Side-chain swaps in a nanobody modelled against an OriC-binding nucleoid-associated protein

The target is an OriC-binding nucleoid-associated protein from Erwiniaceae, or possibly one domain of it. The modelled site is a mostly helical surface that includes the end of the chain.

Target sequence: MTVHDYLLKFRKVSSLDSLERLFDHLNYSLTDEQDIINMYRAADHRRAELVSGGRLFDLGQVPKSVWHYVV

Starting nanobody (VHH): QVQLVESGGGLVQAGDSLRLACAASGITDSIKTMGWFRQAPGKEREYIARIYWKVGLTYYADSVKGRYTISRDNAKNTAYLQMNSLKPEDTANYYCAAATRVSPTAGAEAYDYWGQGTQVTVSS

Folding the sequences together gives this model.
Amino acid sequence: MTVHDYLLKFRKVSSLDSLERLFDHLNYSLTDEQDIINMYRAADHRRAELVSGGRLFDLGQVPKSVWHYVV
Amino acid sequence: QVQLVESGGGLVQAGDSLRLACAASGITDSIKTMGWFRQAPGKEREYIARIYWKVGLTYYADSVKGRYTISRDNAKNTAYLQMNSLKPEDTANYYCAAATRVSPTAGAEAYDYWGQGTQVTVSS
């Protein structure tokens, strides 16, 4: 699955608590290294959206100030 | 419990390089993220870099991007910070940190365990 595919999964939840539960589940269950990397990148992106009041950003378009706060 | 021990600090000249190490012991299977922070006298602790332990993804603060590299050796449970092109303003106590949960933010509050620090002094 791509980064975008995982981002769509994470966008189905609307709170940081539910995001982290889904992240922990995927982190436990995934075995393919590239899938895990893509999932981690999508999770960071979704964290940026949720700390920005739920604003949606396209991949690569998270504002620098938000990004540096999250990562 | 996780214990972290930093090493590799010292006195160097401007332009020199140093490599810091952070050895983790205890219940290290629970570590999800390792990070480096620094604190200069009279200043707040500053985030420098982090690495996701499982996959090796890295992030850097703008103040050190291009000069510092974080890496890990999972077999030794050790994170490293390679510091190149050191400047007097890099003088600080350098802290290693570990998190057993991923936080929505990169700051110090995201980390559960801290080392004692190792001093880096860069003279002009």
């Amino acid at each position: 699955m791509t980064v975008h595919d995982y981002l769509l999964k994470f966008r189905k939840v609307s709170s940081l608590d539910s995001l982290e539960r889904l992240f922990d589940h995927l982190n436990y269950s995934l075995t393919d290294e590239q899938d895990i990397i893509n999932m981690y990148r999508a999770a960071d992106h979704r964290r940026a959206e949720l700390v920005s009041g739920g604003r949606l950003f396209d991949l690569g378009q998270v504002p620098k100030s938000v990004w540096h706060y999250v990562v | 419990q996780v214990q972290l021990v930093e090493s590799g600090g010292g006195l160097v000249q401007a332009g020199d390089s140093l490599r810091l190490a952070c050895a983790a012991s205890g219940i290290t299977d629970s570590i999800k993220t390792m990070g480096w922070f620094r604190q200069a006298p009279g200043k707040e602790r500053e985030y420098i870099a982090r690495i996701y332990w499982k996959v090796g993804l890295t992030y850097y603060a703008d103040s050190v991007k291009g000069r510092y590299t974080i890496s890990r050796d999972n077999a030794k449970n050790t994170a490293y910070l390679q510091m190149n092109s050191l400047k007097p303003e890099d003088t600080a106590n350098y802290y290693c940190a570990a998190a057993t949960r991923v936080s929505p933010t990169a700051g110090a509050e995201a980390y559960d365990y801290w080392g004692q620090g190792t001093q880096v002094t860069v003279s002009s």

Nothing here is measured in a laboratory: all structures and outcomes are computed. Numbering is sequential along each chain and follows no antibody scheme. Each candidate carries one swap in the binder and is compared with the reference, the best design so far, which is initially the starting nanobody.

(1) p.Ser103Asp alters a CDR3 serine that only grazes target Arg47. The variant is predicted to bind much more weakly than the reference and is dropped. With no reliable pose, contacts cannot explain the result, though negative charge may be unwelcome here.

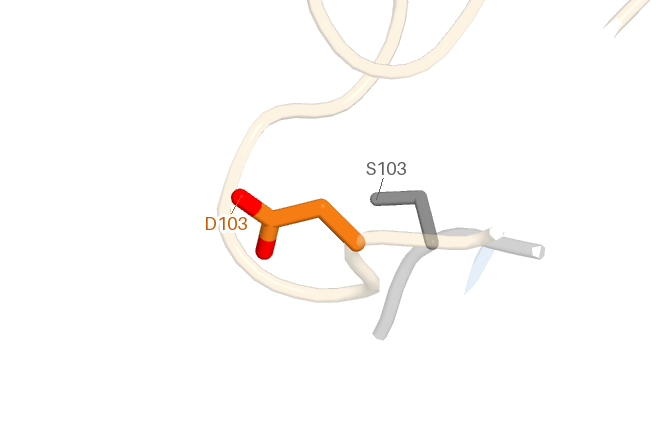
Close-up of p.Ser103Asp, with the old side chain gray and the new one orange; target residues, blue in these views, are too distant to be drawn. Dashes in these pictures mark polar contacts in a single prediction; the text follows the consensus of the predictions, so the two can differ.

(2) p.Ala106Val enlarges a CDR3 residue that pairs backbone to backbone with target Tyr69 and rests on Val71. Predicted binding is essentially unchanged, and the reference stays. Valine keeps both contacts and adds target Val70, while binder Asp62 stops packing on target His68. A backbone hydrogen bond needs no particular side chain, which may explain the tolerance.

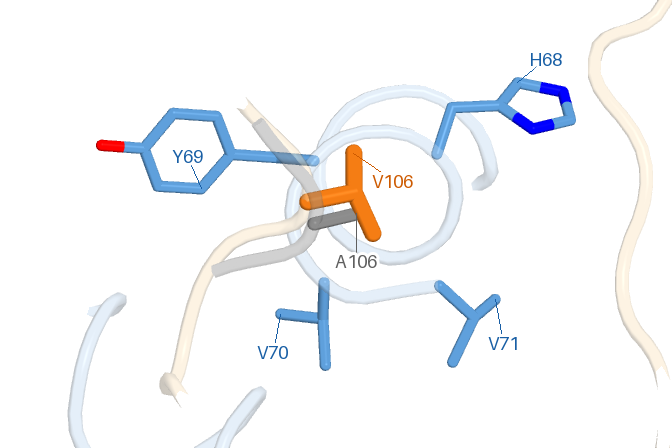
p.Ala106Val beside target His68, Tyr69, Val70 and Val71.

(3) p.Leu57Glu replaces a CDR2 leucine lying against target Arg41. Modelled interaction with the target is strongly disfavoured, and the swap is discarded. Glutamate does form a salt bridge with Arg41, but binder Arg50 loses its hydrogen bond to the target's Val70 backbone. The charge pair probably fails to repay the lost nonpolar packing and the cost of shedding water.

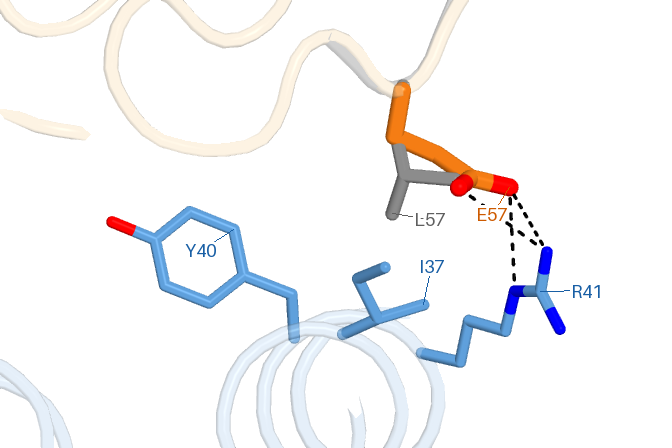
p.Leu57Glu with target Ile37, Tyr40 and Arg41.

(4) p.Tyr59Phe removes the hydroxyl from a CDR2 tyrosine that hydrogen-bonds to target Asp44 and packs on Val71. Computed affinity is similar to that of the reference, which is retained. Phenylalanine only brushes Asp44, and the pose moves: binder Tyr47 lets go of target Val71, while CDR3 gains packing on target Tyr40, Asp44 and Trp67. The hydroxyl seems dispensable, perhaps because these contacts compensate.

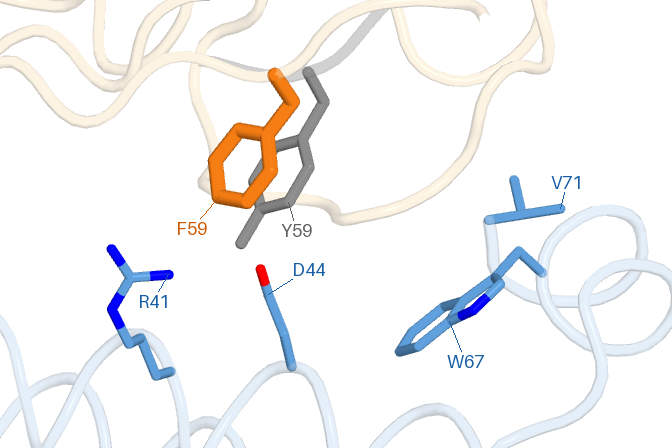
p.Tyr59Phe with target Arg41, Asp44, Trp67 and Val71.

(5) p.Tyr59Ile puts a branched aliphatic residue in place of the same ring, which contacts target Asp44 and Val71. Binding is expected to be far weaker, so the swap is dropped. Isoleucine scarcely reaches either partner, and binder Tyr47, Tyr52 and Asp62 lose hydrogen bonds to the target. Nonpolar character alone apparently cannot replace the ring's shape.

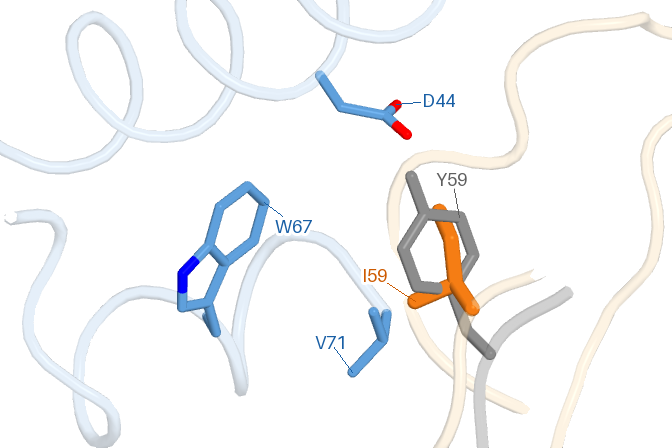
p.Tyr59Ile with target Asp44, Trp67 and Val71.

(6) p.Tyr52Arg replaces a CDR2 tyrosine that packs on target Tyr40 and Asp44 and hydrogen-bonds to Asp44 and Arg47. Predicted binding moves downward, and the reference stands. Arginine forms a salt bridge with Asp44 but sits near the like-charged Arg47, and in the shifted pose binder Arg50 loses its own bridge to Asp44. Repulsion and lost ring packing plausibly outweigh the new pair.

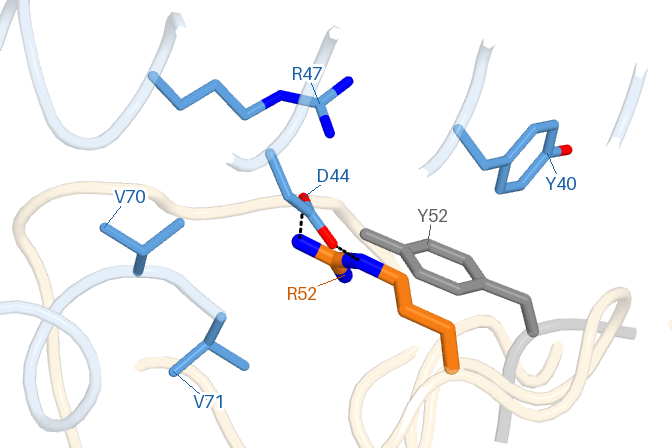
p.Tyr52Arg with target Tyr40, Asp44, Arg47, Val70 and Val71.

(7) p.Val55Leu lengthens a CDR2 valine nestled against target Ile36, Ile37 and Tyr40. The modelled interaction is heavily disfavoured, and the swap is not kept. No dependable pose emerges, so crowding of a snug nonpolar patch is only a possible cause.

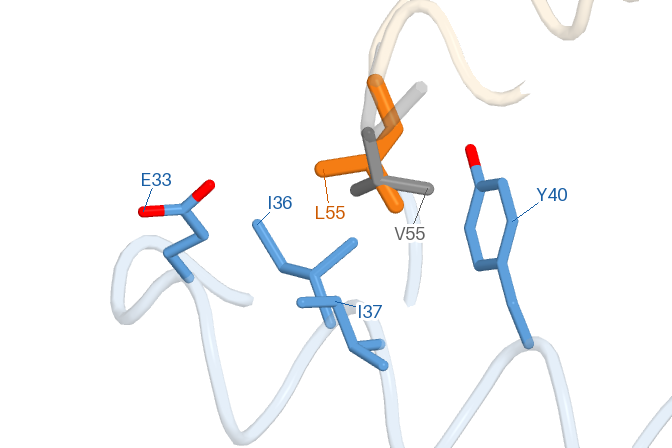
p.Val55Leu with target Glu33, Ile36, Ile37 and Tyr40.

(8) p.Pro104Leu replaces the CDR3 proline that contacts target Leu16. Computed affinity is lower than that of the reference, which stays. Leucine merely skims target Tyr69 and Val70, and binder Tyr47, Tyr52 and Asp62 lose hydrogen bonds to the target. Proline's rigid backbone may help hold the loop in position.

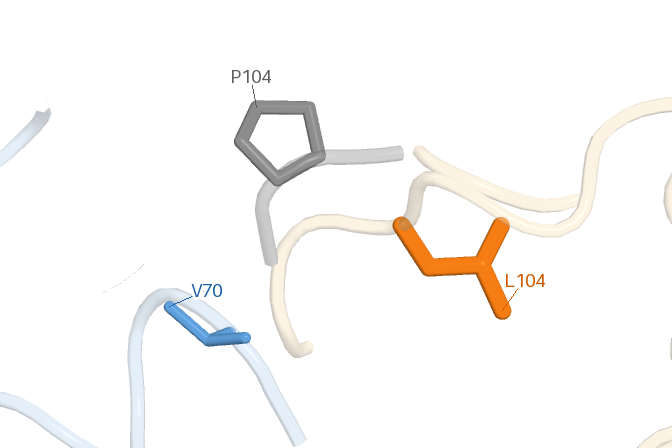
p.Pro104Leu near target Val70, with the old binder laid onto the new pose.

(9) p.Val55Tyr places an aromatic ring where valine meets target Ile36, Ile37 and Tyr40. The variant is predicted to bind much more weakly and is set aside. Tyrosine lies on target Glu33 and Ile36, giving up Ile37 and Tyr40, and binder Asp62 leaves target His68. Together with the leucine result, this suggests little room for anything larger than valine.

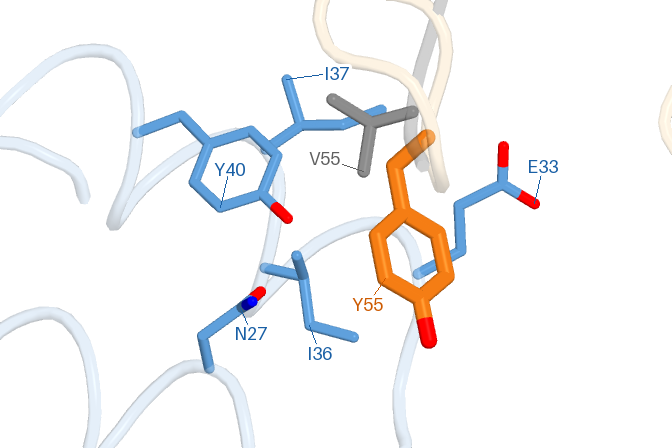
p.Val55Tyr with target Asn27, Glu33, Ile36, Ile37 and Tyr40.

(10) p.Tyr52Gln substitutes a flexible amide for the ring that contacts target Tyr40, Asp44 and Arg47. Predicted binding falls steeply, and the swap is dropped. There is no trustworthy pose to inspect, but hydrogen-bonding capacity without the ring may be insufficient.

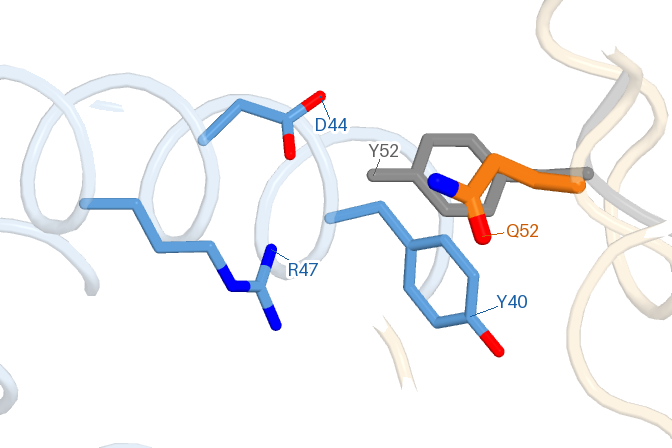
p.Tyr52Gln with target Tyr40, Asp44 and Arg47.

(11) p.Tyr59Glu introduces an acid where tyrosine meets target Asp44 and Val71. Interaction is predicted to be strongly disfavoured, leaving the reference in place. The complex has no well-defined pose. Losing the ring and bringing negative charge near Asp44 could both contribute.

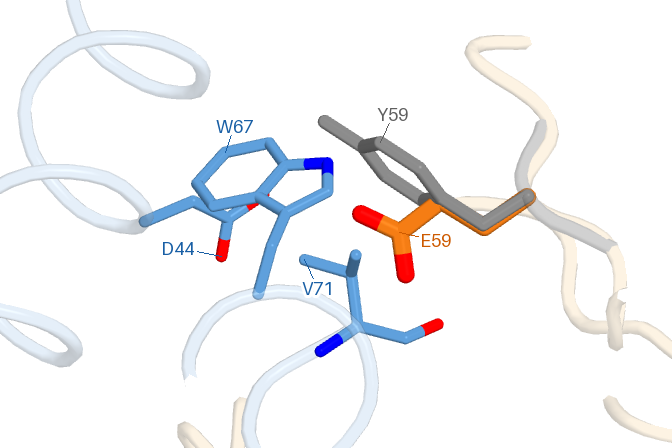
p.Tyr59Glu with target Asp44, Trp67 and Val71, the variant laid onto the earlier design's pose.

(12) p.Tyr52Asn puts a short amide in place of the tyrosine spanning target Tyr40, Asp44 and Arg47. Computed affinity is far lower, and the swap is discarded. Asparagine retains only Tyr40, the binder shifts, and its Tyr47 and Tyr59 no longer pack on target Val71. Position 52 appears to need tyrosine's reach as well as its polarity.

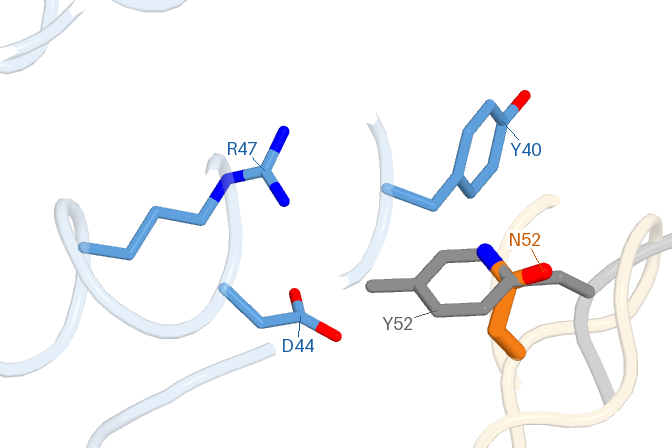
p.Tyr52Asn with target Tyr40, Asp44 and Arg47.

(13) p.Thr105Gly removes a CDR3 side chain that leans on target Tyr69. Binding is expected to be weaker, so the reference holds. Glycine makes only marginal contact with target Tyr69, Val70 and Val71, and neighbouring binder Pro104 loses target Leu16. Reduced packing and a looser loop are likely causes.

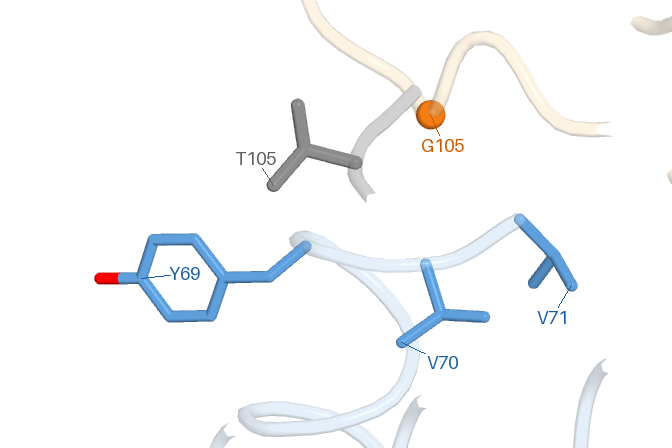
p.Thr105Gly with target Tyr69, Val70 and Val71.

(14) p.Arg50Tyr replaces a CDR2 arginine that forms a salt bridge with target Asp44 and a hydrogen bond to the Val70 backbone. Predicted binding declines, and the swap is not adopted. Tyrosine makes neither bond, and the pose shifts, separating binder Tyr47 from target Val71. Arginine's long, hydrogen-donating side chain probably helps secure the target's tail.

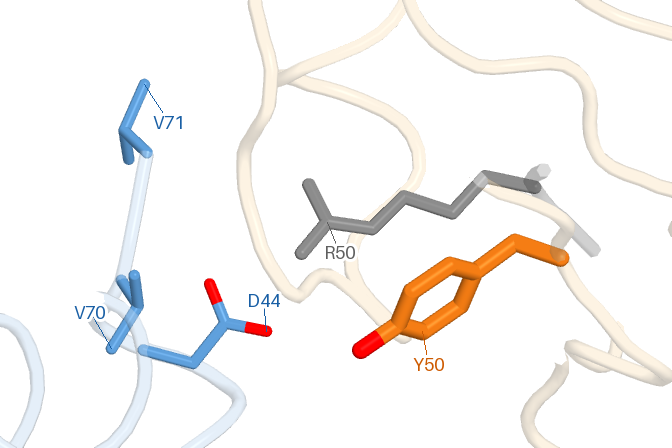
p.Arg50Tyr with target Asp44, Val70 and Val71.

(15) p.Val102Ile adds one carbon to a CDR3 residue that packs on target Phe23 and Arg47. Modelled interaction is favoured, and this candidate becomes the reference. Isoleucine keeps the same partners, although binder Tyr52 loses its hydrogen bond to target Arg47. The contacts show no obvious gain, but the larger side chain may fill the space more fully.

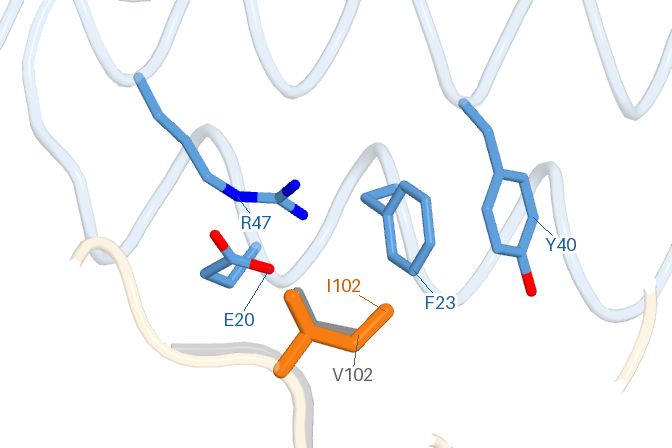
p.Val102Ile with target Glu20, Phe23, Tyr40 and Arg47.

(16) p.Tyr59Thr shortens a residue that, in the Ile102 reference, hydrogen-bonds to target Asp44 and packs on Trp67 and Val71. Computed affinity is much lower, and the swap is dropped. Threonine keeps only Val71, and binder Tyr47 and Arg50 lose their hydrogen bonds to the backbone of the target's tail. A hydroxyl on so short a side chain seems no substitute for the ring.

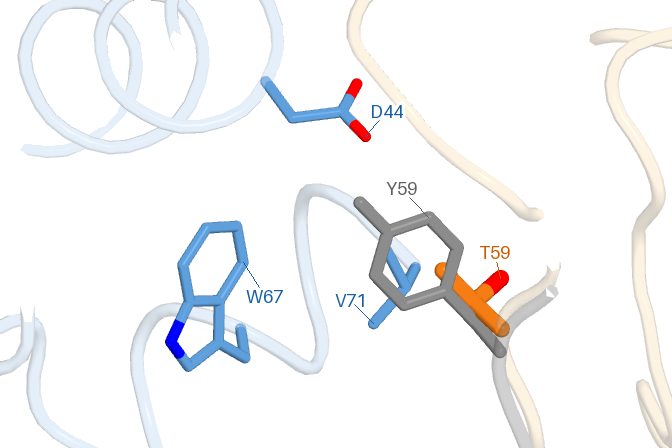
p.Tyr59Thr with target Asp44, Trp67 and Val71.

(17) p.Ser103Gln places a longer, neutral residue where serine lightly touches target Arg47. Binding is predicted to be on par with the reference, which keeps its serine. Glutamine finds no consistent target partner, and binder Asp62 stops packing on target His68. Extra length alone seems to matter little here.

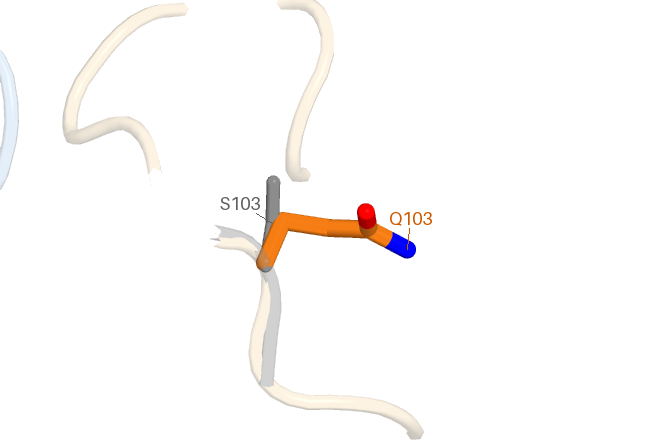
p.Ser103Gln, with no target residue near enough to be drawn.

(18) p.Ser103Arg gives a positive charge to the same position, at the edge of contact with target Arg47. Predicted binding rises, and this candidate, which also carries Ile102, becomes the reference. Arginine has no stable target contact itself, but binder Pro104 gains packing on target Arg47 and Val51. Binder Arg50 loses its salt bridge to target Asp44, and binder Asp62 its packing on target His68. The benefit seems indirect, through loop placement or longer-range electrostatics; the latter would fit the order of arginine, then serine or glutamine, then aspartate.

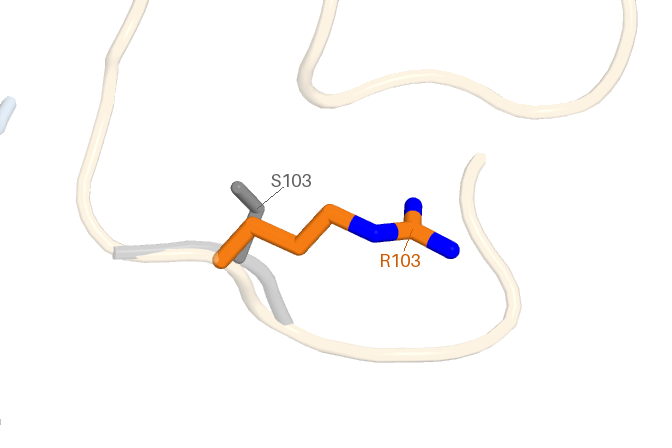
p.Ser103Arg, with no target residue close enough to appear.

(19) p.Tyr59Trp enlarges the ring that hydrogen-bonds to target Asp44 and rests on Val71. Modelled interaction is strongly disfavoured, and the reference is kept. Tryptophan retains only Val71. Binder Arg50 regains its bridge to target Asp44, but it and binder Tyr47 lose their hydrogen bonds to the tail's backbone, and binder Thr105 leaves target Tyr69. The double ring is probably too bulky.

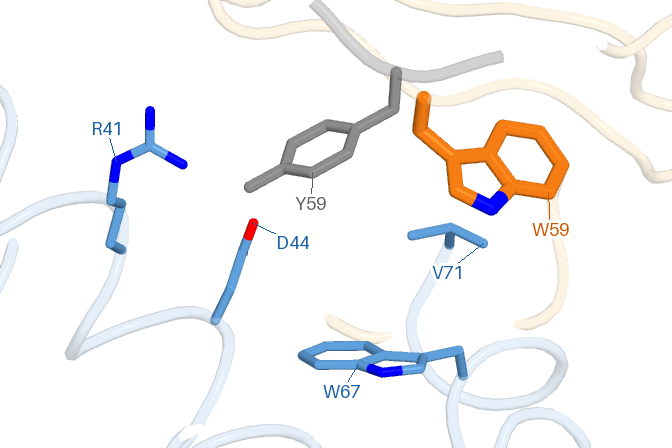
p.Tyr59Trp with target Arg41, Asp44, Trp67 and Val71.

The best design overall is p.Val102Ile + p.Ser103Arg. It is predicted to bind better than the starting nanobody, and its interface is modelled with confidence.

Final sequence: QVQLVESGGGLVQAGDSLRLACAASGITDSIKTMGWFRQAPGKEREYIARIYWKVGLTYYADSVKGRYTISRDNAKNTAYLQMNSLKPEDTANYYCAAATRIRPTAGAEAYDYWGQGTQVTVSS

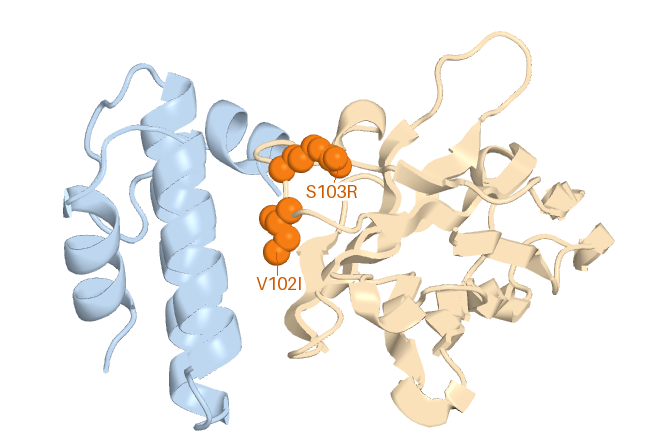
The whole final complex, with the target pale blue, the binder pale orange and the side chains changed by p.Val102Ile + p.Ser103Arg as orange spheres.

Against this target's helices, the predictions favour a close-fitting CDR2: tyrosine at 52 on target Tyr40 and Asp44, compact valine at 55 on Ile36, Ile37 and Tyr40, and leucine at 57 on Arg41. Position 59 suits a single six-membered ring, with tyrosine and phenylalanine faring alike. The target's tail, Tyr69 to Val71, is held by binder Tyr47, Arg50, Thr105 and the backbone of residue 106, where alanine or valine serves. In CDR3, the predictions favour isoleucine at 102 against target Phe23 and Arg47, arginine at 103, and proline at 104 against target Leu16, Arg47 and Val51.

They disfavour extra bulk at 55, loss of the ring at 52 or 59, tryptophan at 59, tyrosine at 50, leucine at 104, glycine at 105, and acids at 57, 59 or 103. Trading established packing for a salt bridge, as at 52 and 57, also lowers predicted binding.